# Variants of a nanobody against a phosphotyrosine protein phosphatase

The starting design is a 119-residue nanobody that sits with all three CDR loops against a mostly loop-built surface of its target, a phosphotyrosine protein phosphatase I domain-containing protein from Eubacteriales. Every structure and effect on binding here is computed, not measured.

Target sequence: MGPGLVRGKGVSMVLFVDINDICRAPLAAALYQRACGKPAYSAGVYADEGAALCKAVCPPLIGAHRSRQLSAAMLEKADDVWCVTAAIARHLAEEHPQQAHKIHAMADIEDPFGMGNEAYARCADEIRAQVEELP

Starting design: QLQLVETGGGLVKPGGSLRLSCVVSGFRIEFRWMAWVRQAPGKELEWVSSILSFEGQIYYEDSVKGRFTISTDNAKNTLYLQMSSLKPEDTAVYYCAREEPGTGEYDYWGQGTQVTVSS

Numbering is sequential along each chain, not an antibody scheme, and residues belong to the binder unless marked as the target's. In CDR1, Arg28 and Phe31 lie against target Tyr46, Arg32 pairs with target Asp48, and Trp33 hydrogen-bonds to target Asp111. In CDR2, Leu52, Phe54 and Glu55 gather around target Ile19, while Gln57 meets target Asp111 and Tyr59 rests on target Met115. CDR3 places Glu99 against target Phe113.

1. After changing glutamate 55 to aspartate, the predicted affinity is lower. Glu55 forms a salt bridge with target Arg24 and a hydrogen bond with target Thr85. Aspartate keeps the charge but is one carbon shorter and may not reach them, though the mutant cannot be placed reliably enough to tell.

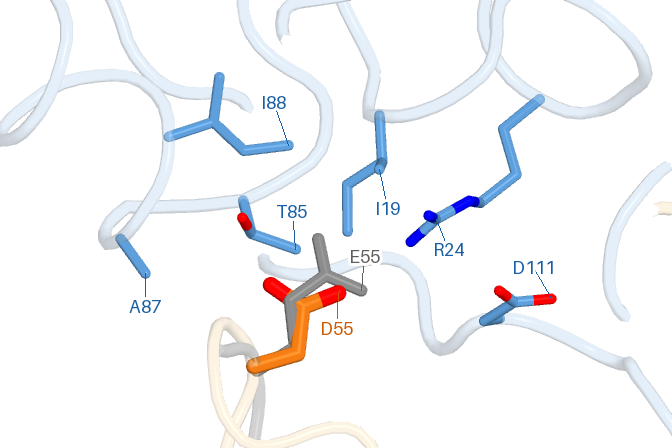
Glutamate 55 to aspartate near target Arg24 and Thr85, with the old side chain gray, the new one orange and target residues blue. Here and below, any dashes link polar atoms that lie close in one sampled model; some don't hold up in repeat predictions, and the text doesn't count them.

2. For glutamate 99 to valine with glycine 102 to tyrosine, the model predicts impaired binding. Glu99 contacts target Phe113, and Gly102, also in CDR3, grazes target Ile22, Cys54 and Phe113. Tyrosine may be too bulky there, but the mutant's position is uncertain and neither change is isolated.

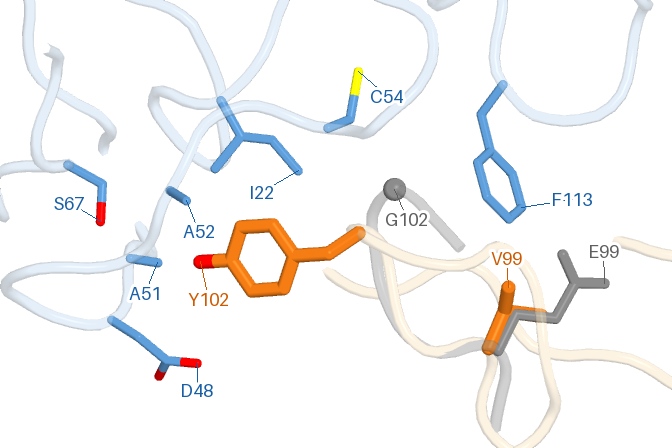
Glutamate 99 to valine and glycine 102 to tyrosine, with target Ile22, Cys54 and Phe113.

3. With glycine 104 changed to serine, predicted binding is about the same as for the starting design. Either residue only brushes target Phe113 from CDR3. Arg32 gains contacts with target Tyr46 to no evident benefit, and the serine is not kept.

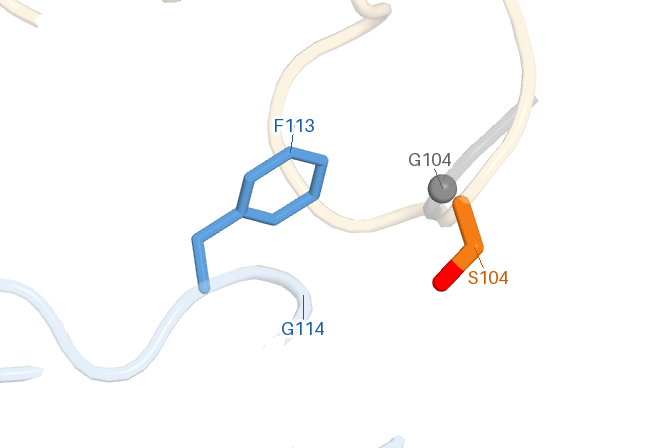
Glycine 104 to serine, beside target Phe113 and Gly114.

4. Glutamate 99 to arginine is expected to leave the binder far better able to bind. Both side chains lie against target Phe113, but Arg32 now rests on target Tyr46 and hydrogen-bonds to its backbone and to target Asn20. Removing a negative charge may suit a site that includes target Asp48, Glu110 and Asp111. This mutant becomes the best design so far.

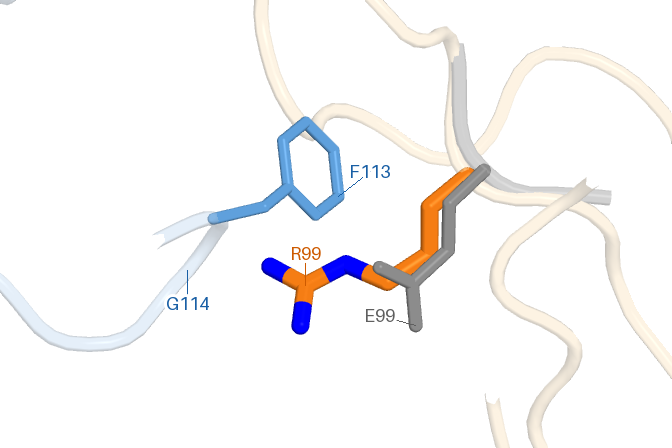
Glutamate 99 to arginine, beside target Phe113 and Gly114.

5. After changing phenylalanine 54 to leucine, the computed affinity is higher. The ring touches target Ile19, Ala87, Ile88 and His91, whereas leucine keeps only Ile19. However, Phe31 now reaches target His91 and Glu55 reaches target Ile88, suggesting that a smaller hydrophobic residue lets its neighbours settle against the target helix. Leu54 is carried forward.

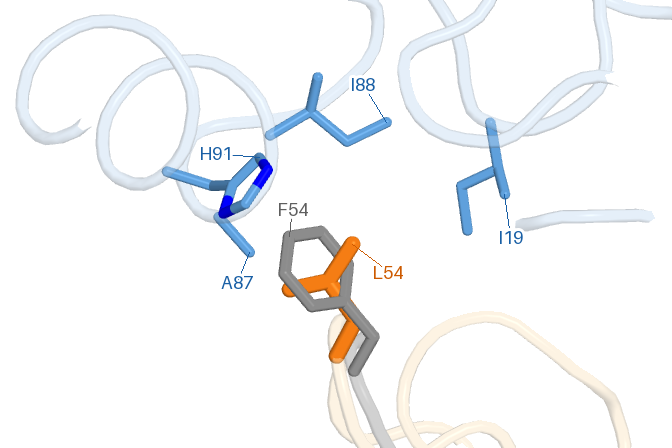
Phenylalanine 54 to leucine, with target Ile19, Ala87, Ile88 and His91.

6. For glutamine 57 to arginine with arginine 99 to glutamine, the prediction is impaired binding. Arg57 gains a salt bridge to target Glu110 but gives up glutamine's packing and backbone hydrogen bond at target Asp111, which Leu52 also leaves. Position 99 stays on target Phe113. The lost contacts point toward position 57, although this pair cannot establish that.

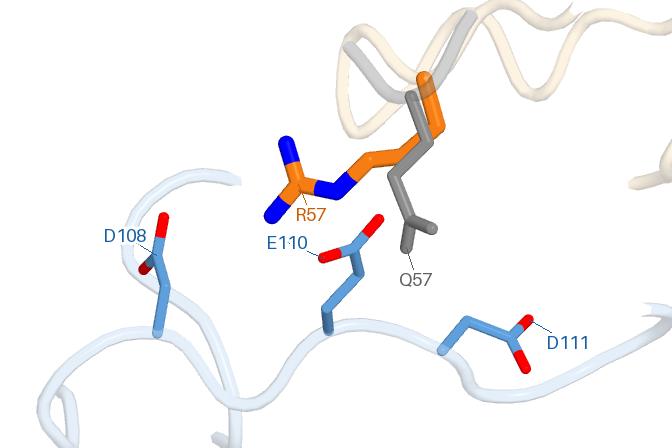
Glutamine 57 to arginine, with target Asp108, Glu110 and Asp111.

7. With proline 101 changed to alanine, modelled binding is weaker than for the best design so far. Proline sits against target Asn20, while alanine only skims target Asn20, Ile22 and Phe113. The ring probably supplies both a close fit and a restraint on the shape of CDR3.

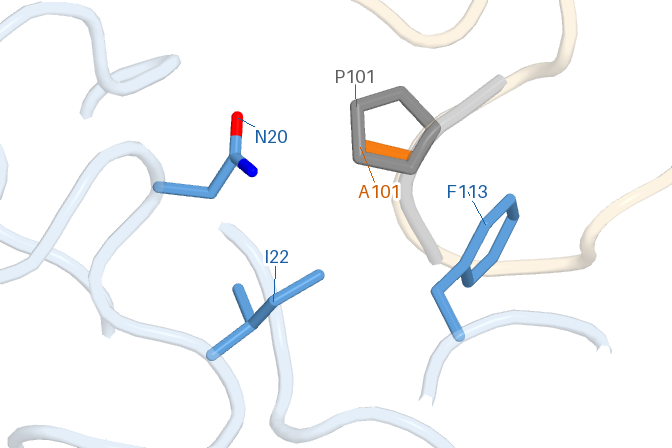
Proline 101 to alanine, with target Asn20, Ile22 and Phe113.

8. Arginine 99 to glutamine with glutamate 100 to lysine is predicted to leave the binder better able to bind. Gln99 maintains the contact with target Phe113. Glu100 sits near the similarly charged target Asp48, whereas Lys100 merely grazes target Phe113. Relief of repulsion is a plausible reason, though neither change is tested alone. Both are carried forward.

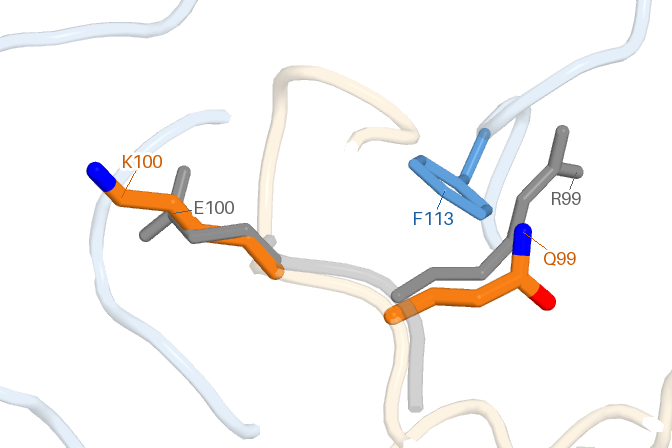
Arginine 99 to glutamine and glutamate 100 to lysine, beside target Phe113.

9. After changing leucine 52 to isoleucine, the predicted affinity is about the same. Both isomers offer hydrophobic surface to target Ile19, so the branching seems unimportant. A new salt bridge between Arg28 and target Glu95 brings no apparent advantage, and Leu52 stays.

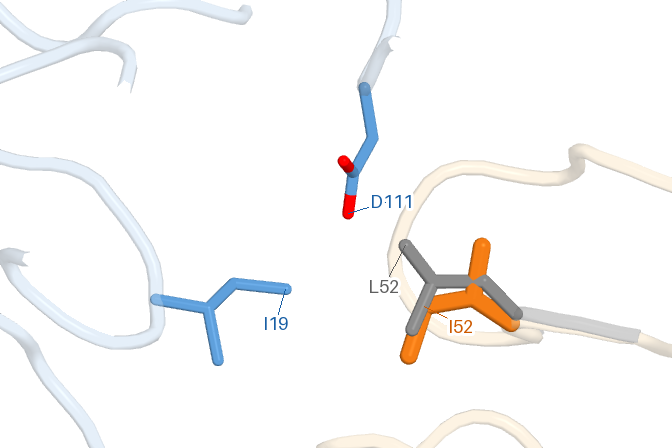
Leucine 52 to isoleucine, with target Ile19 and Asp111.

10. For threonine 103 to valine, the model gives impaired binding. This CDR3 change swaps a hydroxyl for a methyl group. Both residues make only glancing contact with target Phe113, so the contacts do not explain the loss.

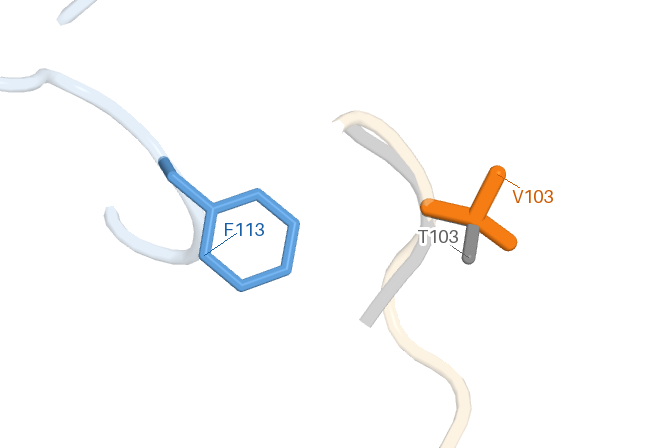
Threonine 103 to valine, beside target Phe113.

11. With tyrosine 59 changed to arginine, computed binding is about the same as for the best design so far. Arginine still lies on target Met115 and adds hydrogen bonds to the backbone of target Asp111 and Phe113. Meanwhile Glu55 loses both its hydrogen bond to target Thr85 and its unfavorable closeness to target Asp111. Gains and losses may cancel, and Tyr59 stays.

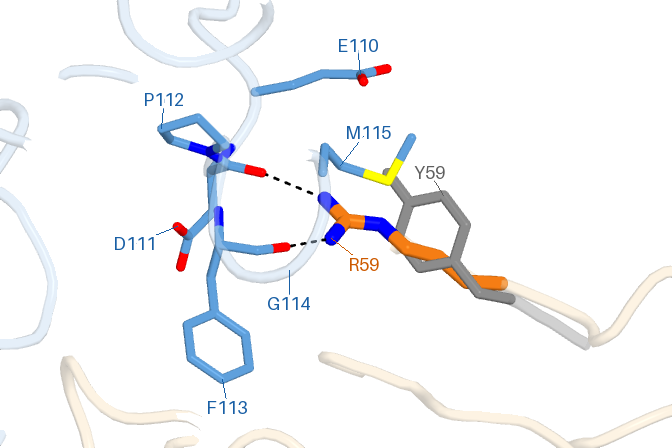
Tyrosine 59 to arginine, with target Asp111, Phe113 and Met115.

12. Glutamate 30 to isoleucine with proline 101 to glycine is expected to leave the binder far less able to bind. Position 30, in CDR1, has no stable target contact either way. Gly101 loses proline's contact with target Asn20, Arg32 loses its hydrogen bonds to target Asn20 and Tyr46, and Glu55 no longer packs against target Thr85. A new hydrogen bond from Tyr59 to target Glu110 does not compensate. A looser CDR3 could be responsible, but Ile30 may contribute.

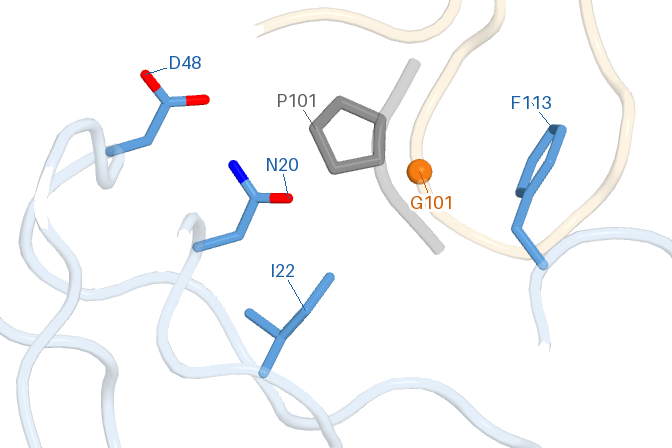
Proline 101 to glycine, with target Asn20, Ile22, Asp48 and Phe113.

13. After changing glutamine 57 to arginine alone, the predicted affinity is far lower. As in mutant 6, a salt bridge to target Glu110 replaces the contacts with target Asp111, and here Glu55 also slips off target Ile88. Glutamine's hydrogen bond to the target backbone appears to be worth more than the added charge pair.

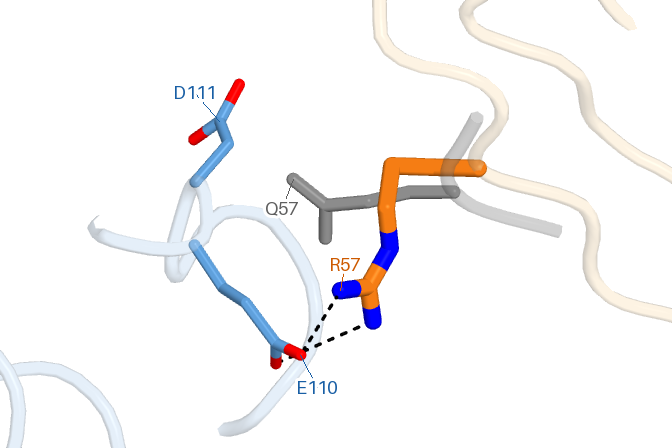
Glutamine 57 to arginine, with target Glu110 and Asp111.

14. For proline 101 to leucine, the model predicts greatly impaired binding. Leucine retains the contact with target Asn20 and extends to target Ile22 and Asp48. Yet Arg32 loses its hydrogen bond to target Asn20 and its hold on target Tyr46. The larger side chain seems to gain its contacts at Arg32's expense.

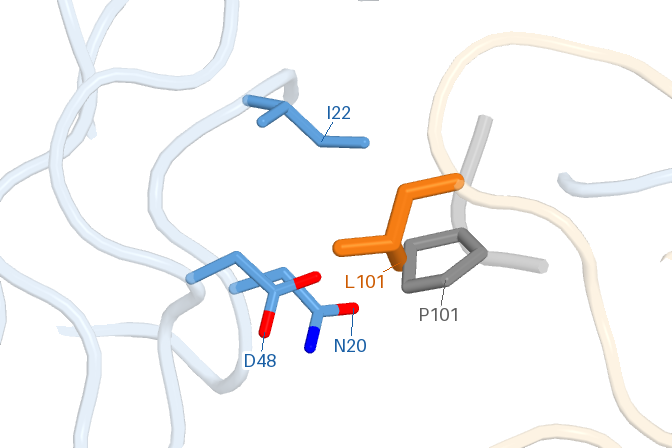
Proline 101 to leucine, with target Asn20, Ile22 and Asp48.

15. With glutamate 55 changed to threonine and glycine 104 to tyrosine, modelled binding is far weaker than for the best design so far. Short, neutral Thr55 forfeits the salt bridge to target Arg24, the hydrogen bond to target Thr85 and the packing against target Ile19 and Ile88. Tyr104 lies against target Phe113 and Gly114, where glycine hardly made contact. Losing Glu55 is a likely cause, given mutant 1, but the tyrosine may also cost something.

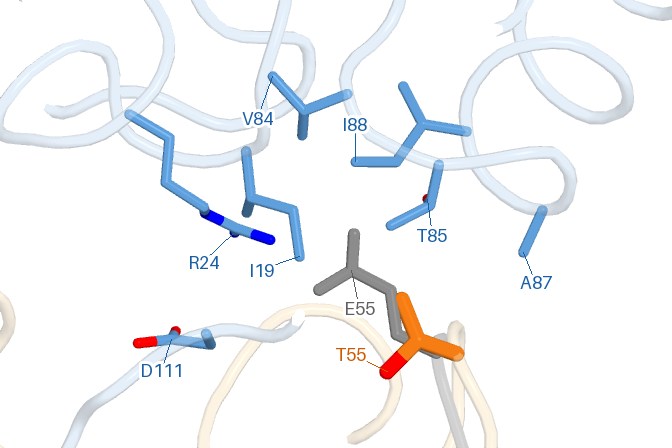
Glutamate 55 to threonine, with target Ile19, Arg24, Thr85 and Ile88.

16. Tryptophan 33 to alanine is predicted to leave the binder less able to bind. Alanine still touches target Phe113 but cannot replace the indole's hydrogen bond to target Asp111. Gln57 and Tyr59 pick up contacts with target Phe113, and Tyr59 hydrogen-bonds to target Glu110, apparently without making up for the missing ring.

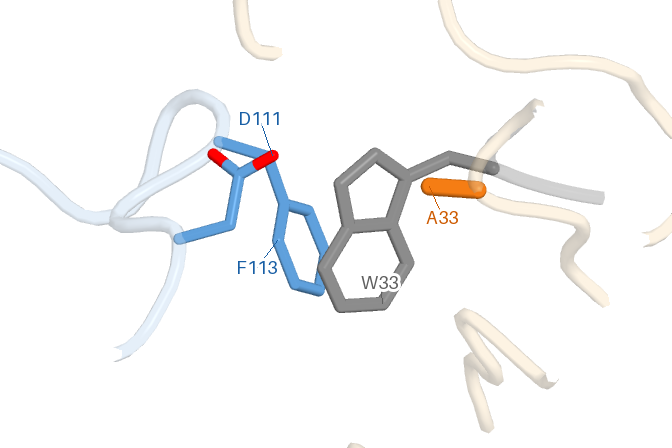
Tryptophan 33 to alanine, with target Asp111 and Phe113.

17. After changing glycine 104 to threonine, the computed affinity is lower. Contact with target Phe113 remains marginal and offers no explanation. Since serine is tolerated in mutant 3, on an earlier background, threonine's branching may suit this loop poorly.

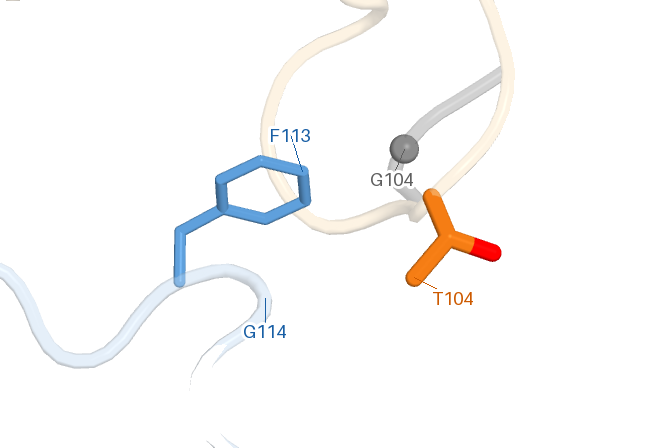
Glycine 104 to threonine, beside target Phe113 and Gly114.

The best design overall is mutant 8, which is predicted to bind far better than the start. It carries phenylalanine 54 to leucine, glutamate 99 to glutamine and glutamate 100 to lysine, and its interface is modelled with confidence.

Final design: QLQLVETGGGLVKPGGSLRLSCVVSGFRIEFRWMAWVRQAPGKELEWVSSILSLEGQIYYEDSVKGRFTISTDNAKNTLYLQMSSLKPEDTAVYYCARQKPGTGEYDYWGQGTQVTVSS

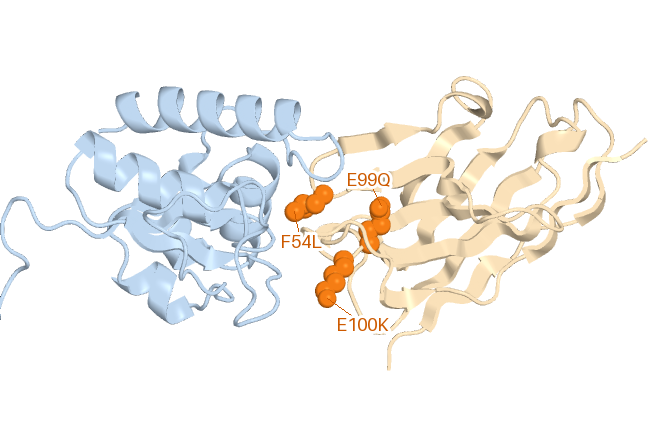
The final complex, with the target pale blue, the binder pale orange and the side chains that differ from the start as orange spheres.

Against this target, the predictions favor well-placed polar contacts: a long acidic side chain at 55 for target Arg24, glutamine at 57 and tryptophan at 33 for target Asp111, and Arg32 free to reach target Asn20, Tyr46 and Asp48. They also favor medium-sized aliphatic residues at 52 and 54 beside Phe31 on target Ile19, proline at 101 against target Asn20, and non-acidic residues at 99 and 100. Position 59 accepts tyrosine or arginine over target Met115.

The predictions argue against shortening Glu55, removing the Trp33 ring, or replacing Pro101 with either a smaller or a larger residue, and against arginine at 57, valine at 103 and threonine at 104. Extra contacts are not expected to help when they displace those of Arg32 or Gln57.